Side-chain preferences of an antibody Fv against an MGMT family protein

A helical leucine occupied a distinctive place on the target, an MGMT family protein from Thermoprotei: both chains of the starting antibody Fv rested against it, and one also hydrogen-bonded to its backbone. All structures and effects on binding described here came from computational prediction, not from laboratory measurement.

Target sequence: MIVLTSRGFRRAREGDYLEAIKALLLLIPIGKVVSYDDIARLLGLHPRVLGRILAKNEDAPIVPCHRVVRKSGGLGGYSIHGGVRVKKRLLELEGVRLDARGRVRPECFVSLRKKLL

Starting Fv: VH: DVQLQESGPSLVKPSQTLSLTCSVTGDSISGFIISWIRKFPGNRLEYMGFVFGDLFSNYNPSLKSRISITRDTSKNQYYLDLNSVTTEDTATYYCANLFKGYWGQGTLVTVSA VL: DIVLTQSPATLSVTPGNSVSLSCRASQSIGMRLHWYQQKSHESPRLLIKYAFRPASGIPSRFSGSGSGTDFTLSINSVETEDFGMYFCQQLYNLPFTFGGGTKLEIK

Predicted complex (target, then binder):
């Protein structure tokens, strides 16, 4: 991703991606989740890099980084006070269904790529 | 600070394509997500669509096949094309980053025979 | 589409007095509402993001409140520079939509 600076154009860095990622998060419907893999592929990022960037979302939970989960349905991490327990509670309150192992059920997944492309 | 500037014709004839340019300058990275919005006479605002860098776009269904939003990264410019215009497309057109709330100054386009 | 209804359409106020502007959504949008100010011949200016968070550089006399369907922009002790148009925008669903605006004018 190429961005404008006072010195011209450069390749995007993690801070540049944060604003892009926050915009994508706003498009995830309540009661639905997307995978880290879906967002990472969409932006050309490694999933670990995406996780670090998501942790910097200062507008959580209004900008819903908690709606990003592993493709397996595993919740991953959450940087807000209370960690993954808060993430699980937010998802449950939004109507996201979890199985007996605490994994998000497949029917709660949406694809941002299909919705946008 | 990011600066957004719309440019293009102020008068377009019915059935033609309305083509506008958004030029992005400044120290900000806000230019990688650009939306187009128009304000009709009477102050009604309409979201037209956005582009997310070179990756994808979203268009208001009300504009469907008439709209195209594209980007030229070598010039840091974004383009709006609106096909088959009518007098109802007369409006002030803005480019903006709706997520950060930065807007251009707007350009009035009149569609008239 | 989510409809945002702003009221009143016009609000006349003497400088120094306080006012409240209403924005109502046709469905719950949580707190995903922005408030903008637009003066004549100027670009829209973001005042309040996500219902209550002031944008950078916004005077403290501007505040936002509400969630769900009912939102309020409050201006304490209106100054002469505050006259102009105010509109709300939802960021809950595409297409993004705007309210019809409230004109704040001198009484």
């Amino acid at each position: 991703m190429i961005v404008l600076t006072s010195r011209g154009f450069r390749r995007a860095r993690e801070g540049d991606y944060l604003e892009a990622i926050k915009a994508l998060l706003l498009l995830i419907p309540i009661g639905k989740v997307v995978s880290y893999d879906d967002i990472a592929r969409l932006l050309g990022l490694h999933p670990r890099v995406l996780g670090r960037i998501l942790a910097k979302n200062e507008d959580a939970p209004i900008v819903p980084c908690h709606r990003v989960v592993r493709k397996s349905g595993g919740l991953g991490g959450y940087s807000i006070h209370g960690g993954v327990r808060v993430k699980k509670r937010l998802l449950e309150l939004e109507g996201v269904r979890l199985d007996a192992r605490g994994r998000v059920r497949p029917e709660c997944f949406v694809s941002l790529r299909k919705k946008l492309l | 600070d990011v600066q957004l500037q719309e440019s293009g014709p102020s008068l377009v004839k019915p059935s033609q394509t309305l083509s506008l340019t958004c030029s992005v300058t400044g120290d900000s990275i806000s230019g990688f997500i650009i939306s187009w919005i128009r304000k009709f006479p009477g102050n009604r605002l309409e979201y037209m669509g956005f582009v997310f860098g070179d990756l994808f776009s979203n268009y208001n269904p009300s504009l469907k096949s008439r709209i195209s939003i594209t980007r030229d990264t070598s010039k840091n410019q974004y383009y709006l094309d609106l096909n088959s215009v009518t007098t109802e497309d007369t409006a002030t057109y803005y480019c903006a980053n709706l997520f950060k709330g930065y807007w251009g100054q707007g350009t009035l386009v009149t569609v008239s025979a | 589409d989510i409809v945002l209804t702003q009221s009143p359409a016009t609000l006349s106020v003497t400088p120094g007095n306080s006012v409240s502007l209403s924005c109502r959504a046709s469905q719950s949008i949580g707190m995903r509402l922005h408030w903008y100010q637009q003066k004549s011949h100027e670009s829209p200016r973001l005042l309040i993001k996500y219902a209550f968070r002031p944008a950078s550089g916004i005077p403290s006399r501007f505040s936002g409140s509400g969630s769900g369907t009912d939102f309020t922009l409050s201006i304490n002790s209106v100054e002469t520079e505050d006259f102009g148009m105010y509109f709300c925008q939802q960021l809950y669903n595409l297409p993004f939509t705007f309210g019809g605006g409230t004109k704040l004018e001198i009484k």

Residues were numbered sequentially along each chain, not by an antibody convention. Each variant was built on and compared with the best design so far, called the reference, which was initially the starting Fv.

For heavy-chain I29N/F32V/F52Y/F99W, the takeaway was that predicted binding deteriorated sharply. In the reference, I29 had lain against target V3 and D16, F32 against target M1, F52 against target A20, L24 and L43, and F99 against target A23 and L26. The variant could not be placed reliably. Reshaping four nonpolar side chains at once may have spoiled the fit, but no single edit could be blamed.

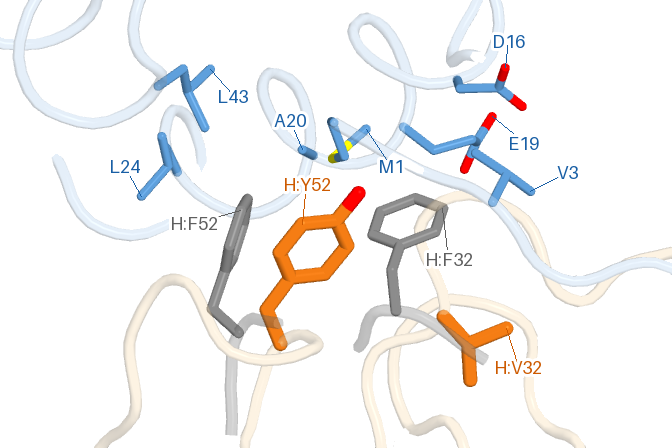
Heavy-chain F52Y and F32V near target M1, A20, L24 and L43, with old side chains gray, new ones orange and target residues blue. Throughout, dashed lines are the polar contacts of just the one model drawn; the description keeps to bonds found in a majority of the models.

Heavy-chain F56I, assessed against the target, gave essentially no change in predicted affinity. This CDR-H2 position exchanged target L24, L116 and L117 for L42, while heavy-chain S28 gained hydrogen bonds to the backbone of target L4. The gains plausibly offset the losses, and the reference was retained.

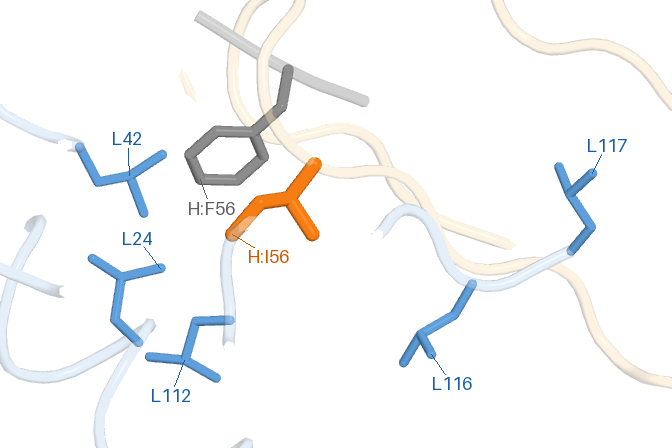
Heavy-chain F56I among target L24, L42, L116 and L117.

Heavy-chain G31F/G53L/L55E/N58H was annotated in the prediction as affinity-enhancing. In CDR-H1, F31 reached target V3, where glycine had made no lasting contact. In CDR-H2, L55 had only grazed target L42 and L117, whereas E55 formed a salt bridge with target R113; positions 53 and 58 had no steady partner before or after. Heavy-chain G26 also gained a backbone hydrogen bond with target S6. The added packing and charge pairing may have helped, although no edit was isolated. All four passed into the new reference.

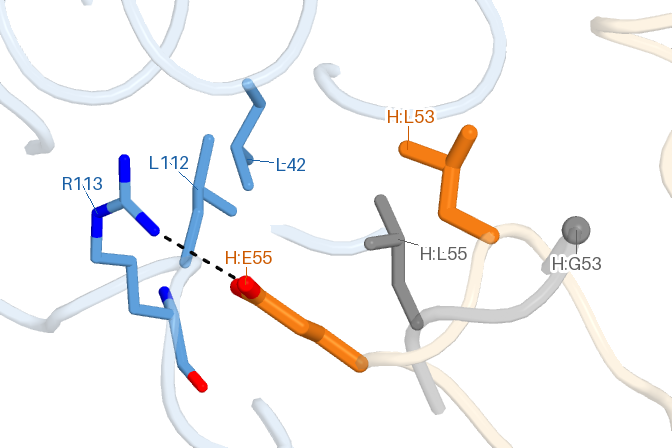
Heavy-chain L55E and G53L near target L42, L112 and R113, with the old binder laid onto the new pose.

With heavy-chain F50Y, affinity for the target was expected to decrease. This CDR-H2 phenylalanine had rested on target L27, but tyrosine merely brushed target L116, suggesting that a hydroxyl suited these leucines poorly. Heavy-chain D27 also lost its salt bridge with target R10. New contacts elsewhere, including a salt bridge from light-chain K49 to target D59, did not compensate, and the edit was dropped.

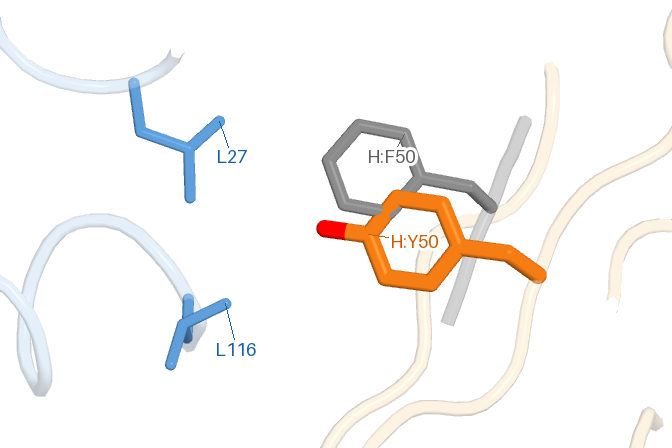
Heavy-chain F50Y beside target L27 and L116.

The takeaway for heavy-chain K100R was that modelled binding held steady. Arginine lay against target E19 as lysine had, keeping a long, positive side chain in CDR-H3. The bridge from heavy-chain D27 to target R10 again disappeared, alongside gains elsewhere, so it seemed dispensable. The reference stood.

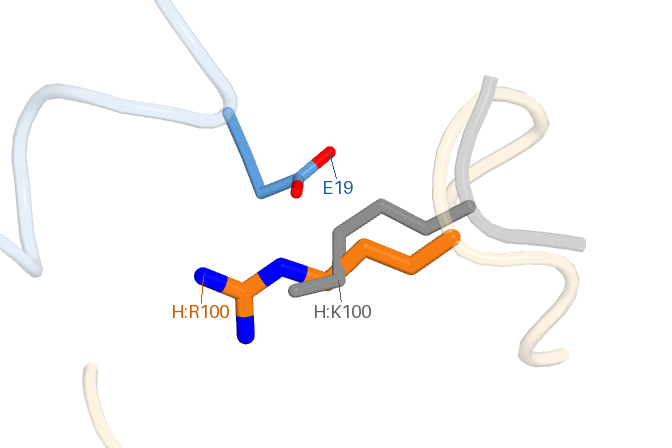
Heavy-chain K100R beside target E19.

Heavy-chain I29H/S57V/K100H with light-chain L94W, evaluated against the target, showed a loss in computed affinity. Heavy-chain position 29 had no steady contact in either design, position 57 remained marginal, and H100 still met target E19. Light-chain W94 lost the faint contact of leucine with target L27. The pose shifted and the bridge to target R10 broke, but the local contacts did not clearly explain the result. The edits were discarded.

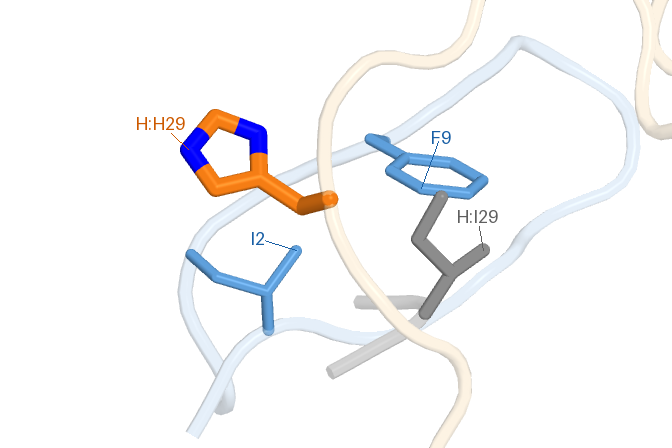
Heavy-chain I29H near target I2 and F9, with the old binder laid onto the new pose.

Heavy-chain F99L was classed by prediction as affinity-preserving. Leucine covered target A23 and L26 as phenylalanine had, and heavy-chain F52 extended onto target A23. This CDR-H3 position apparently could do its nonpolar packing without an aromatic ring. The reference kept F99.

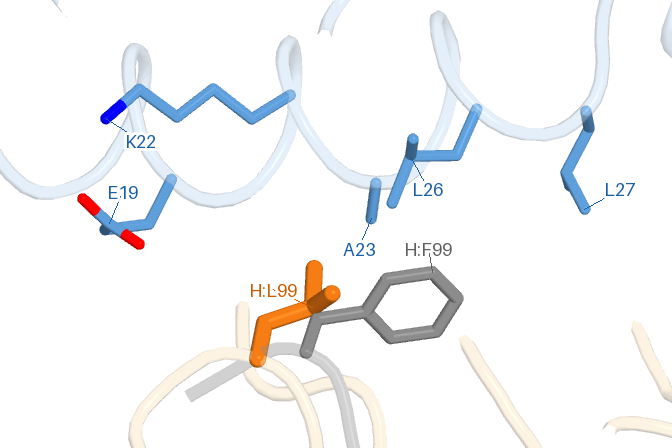
Heavy-chain F99L near target A23, L26 and L27.

In the event of heavy-chain I33Q/S57I with light-chain R53K/Y92F, affinity was predicted to stay about the same. Light-chain K53, positive like arginine, kept both the salt bridge with target D59 and the hydrogen bond to the backbone of target E58. Heavy-chain position 33 lost target A23, which heavy-chain F52 picked up, and the other two edited positions remained peripheral. Nothing was carried forward.

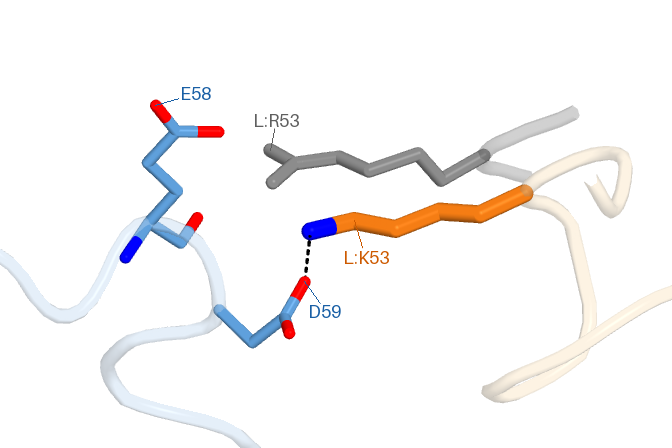
Light-chain R53K beside target E58 and D59.

For heavy-chain F52W/K100T with light-chain R32M/Y92F, the conclusion was that predicted binding deteriorated greatly. No dependable pose emerged, and the reference stayed. In CDR-L1, R32 had hydrogen-bonded to the backbones of target L26 and I62, despite the nearby like charge of target R67. A methionine side chain cannot donate such bonds. Tryptophan may also have crowded target A20 and L24, and threonine may have fallen short of target E19, so the cause remained unresolved.

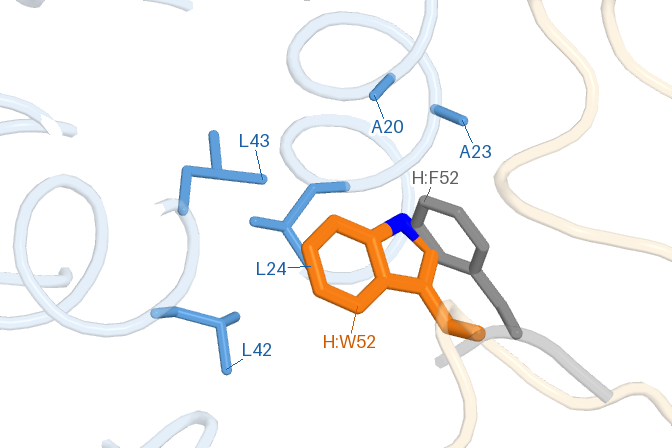
Heavy-chain F52W among target A20, A23, L24 and L43.

Heavy-chain F52E/F99Y/K100P with light-chain Y92F, assessed against the target, gave a large loss in predicted affinity. The variant had no reliable placement and was set aside. Glutamate put a charge where phenylalanine had covered nonpolar target A20 and L24, and proline may have distorted CDR-H3 near target E19, A23 and L26. Either was a plausible contributor.

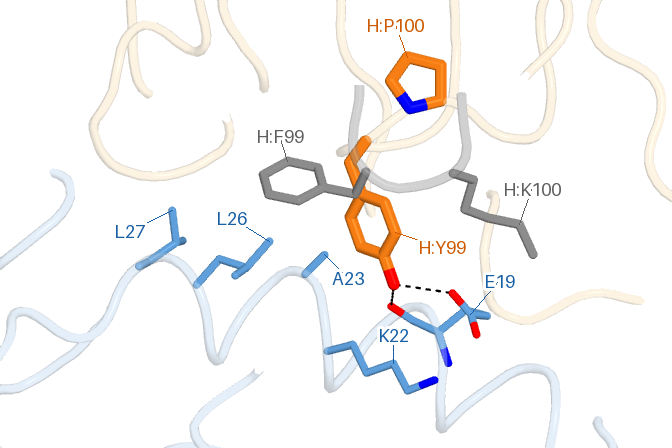
Heavy-chain F99Y and K100P near target E19, A23 and L26.

Light-chain Y50I was annotated as strongly affinity-lowering in the prediction. The CDR-L2 tyrosine had spanned target D59, I62 and V63, whereas isoleucine reached only I62. The pose shifted, light-chain R32 lost its hydrogen bond to target I62, and the bridge to target R10 broke. New contacts with target D16 and I30 did not make up for this. The broad ring probably helped seat the light chain on this target loop, and it was kept.

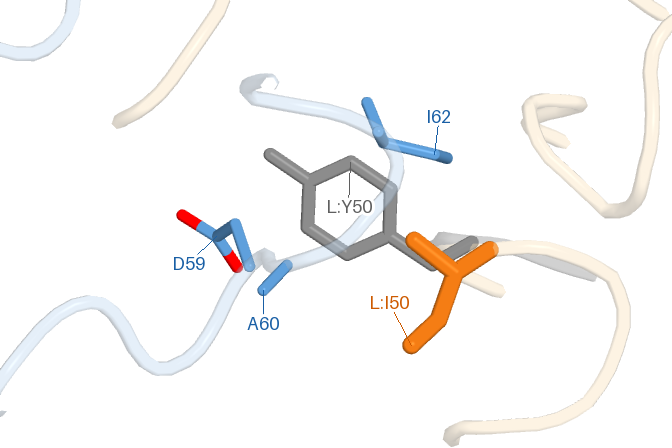
Light-chain Y50I near target D59, A60 and I62, with the old binder laid onto the new pose.

Given heavy-chain D27E/S57Y with light-chain M31L/Y50H, affinity was expected to fall steeply. In the reference, heavy-chain D27 had paired with target R10, S57 had skimmed target L117, and light-chain M31 had leaned on target I62. The variant could not be positioned with confidence and was rejected. Removal of light-chain Y50 was a reasonable suspect after the preceding result, although the other edits may have contributed.

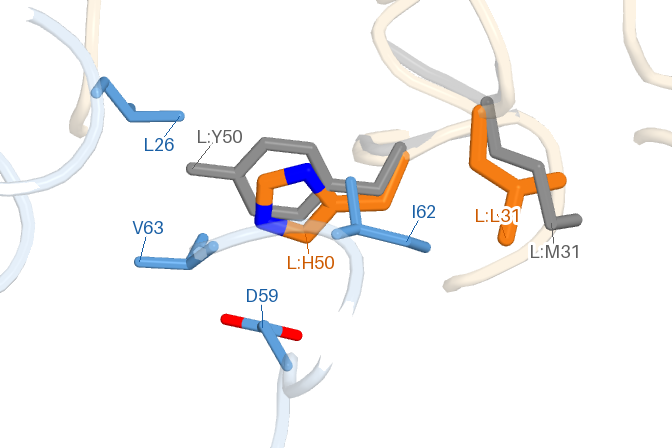
Light-chain Y50H and M31L near target L26, D59, I62 and V63, with the variant laid onto the earlier design's pose.

When heavy-chain F56I was made on the current reference, the takeaway was that predicted binding improved. Phenylalanine had touched target L24, L42 and L116; isoleucine settled against target L112 and L116. The same edit had been neutral in the starting Fv, so the intervening edits, three of them in CDR-H2, may have positioned the loop to suit a smaller, branched side chain. This variant became the reference.

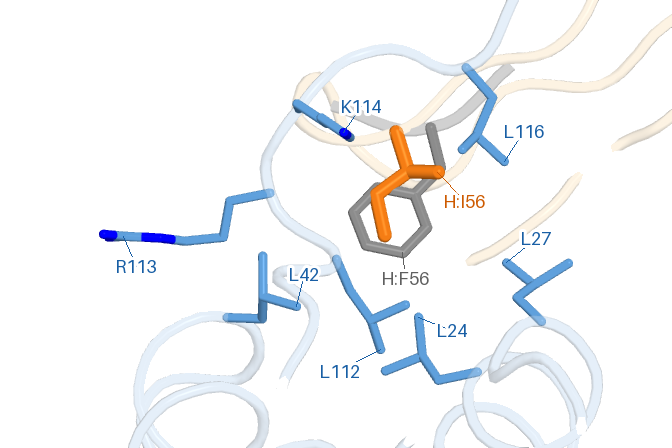
Heavy-chain F56I among target L24, L42, L112 and L116.

Heavy-chain G26A/I56A with light-chain R53N/L91V, evaluated against the target, showed a large loss in modelled affinity. No trustworthy pose was obtained, and the edits were dropped. Alanine offered less surface for target L112 and L116, and neutral asparagine could not form the salt bridge with target D59. Replacing glycine may also have disturbed the backbone bond to target S6, while light-chain L91 had scarcely reached target L26. These effects could not be separated.

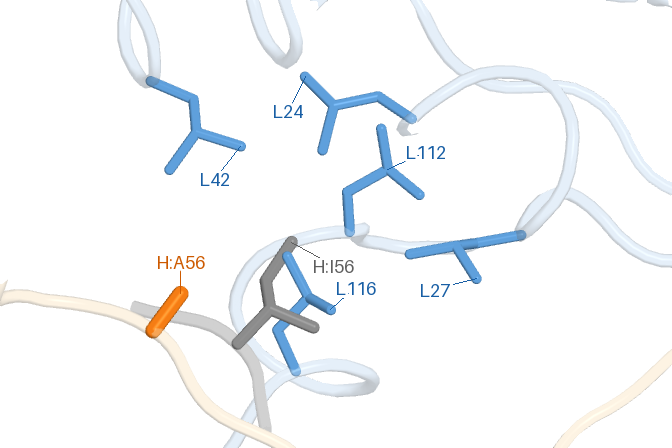
Heavy-chain I56A near target L24, L42, L112 and L116.

Heavy-chain F52Y/I56S/H58R/F99Y was classed as lowering predicted affinity. Y52 kept target A20 and L24 and hydrogen-bonded to the A20 backbone, but lost target L43. S56 only grazed target L116, R58 stayed marginal, and Y99 retained target A23 and L26. As the pose shifted, CDR-H2 gained contacts with target L42 and L43, while CDR-H1 lost packing on target D16 and Y17. Poorer nonpolar contact at heavy-chain positions 52 and 56 may have outweighed the new bond, and the reference was unchanged.

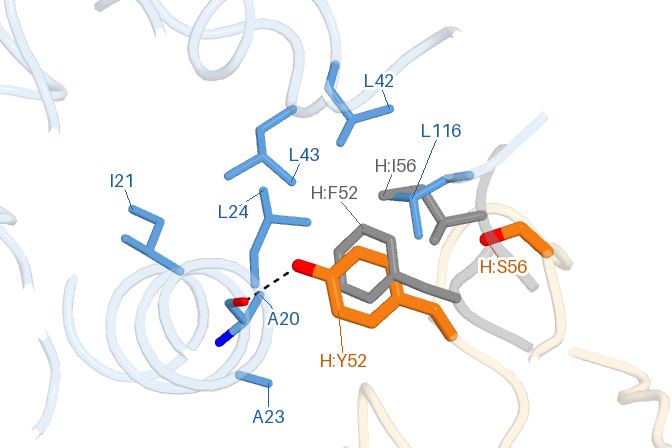
Heavy-chain F52Y and I56S near target A20, L24, L43 and L116.

The best design overall thus carried heavy-chain G31F/G53L/L55E/F56I/N58H. It was predicted to bind far better than the starting Fv, with moderate confidence in its interface.

Final Fv: VH: DVQLQESGPSLVKPSQTLSLTCSVTGDSISFFIISWIRKFPGNRLEYMGFVFLDEISHYNPSLKSRISITRDTSKNQYYLDLNSVTTEDTATYYCANLFKGYWGQGTLVTVSA VL: DIVLTQSPATLSVTPGNSVSLSCRASQSIGMRLHWYQQKSHESPRLLIKYAFRPASGIPSRFSGSGSGTDFTLSINSVETEDFGMYFCQQLYNLPFTFGGGTKLEIK

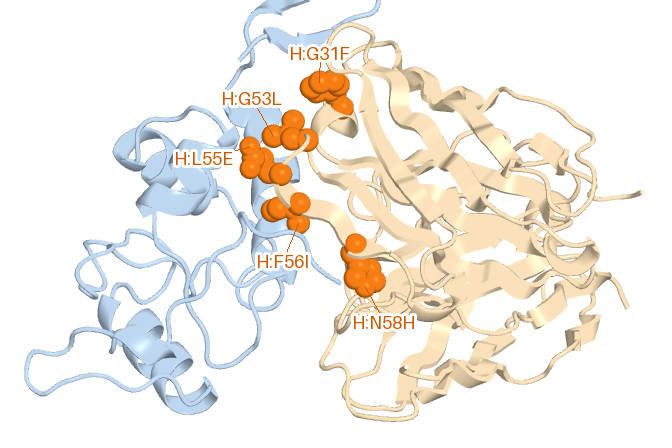
The whole final complex, with the target pale blue, the binder pale orange and side chains that differ from the start as orange spheres.

The predictions favored nonpolar coverage of the target's helices and C-terminal leucines. Heavy-chain F52 covered target A20, L24 and L43, heavy-chain F50 met target L27 and L116, and either phenylalanine or leucine at heavy-chain 99 served target A23 and L26. Isoleucine at heavy-chain 56, facing target L112 and L116, was an advantage only alongside G31F/G53L/L55E/N58H. Within that group, E55 ended up against target L42 without its earlier salt bridge, so the need for its charge remained uncertain. Heavy-chain G26 and S28 paired with the backbone of target S6 and L4.

On the light chain, the predictions favored tyrosine at position 50 over target D59, I62 and V63, and were consistent with a positive side chain at 53 for target D59 and a hydrogen-bond donor at 32 for the backbones of target L26 and I62. They argued most directly against adding a hydroxyl to heavy-chain F50 or exchanging light-chain Y50 for isoleucine. Less certainly, since these edits came in groups, they disfavored larger or more polar residues at heavy-chain 52, very small ones at heavy-chain 56, and neutral replacements for light-chain R32 and R53.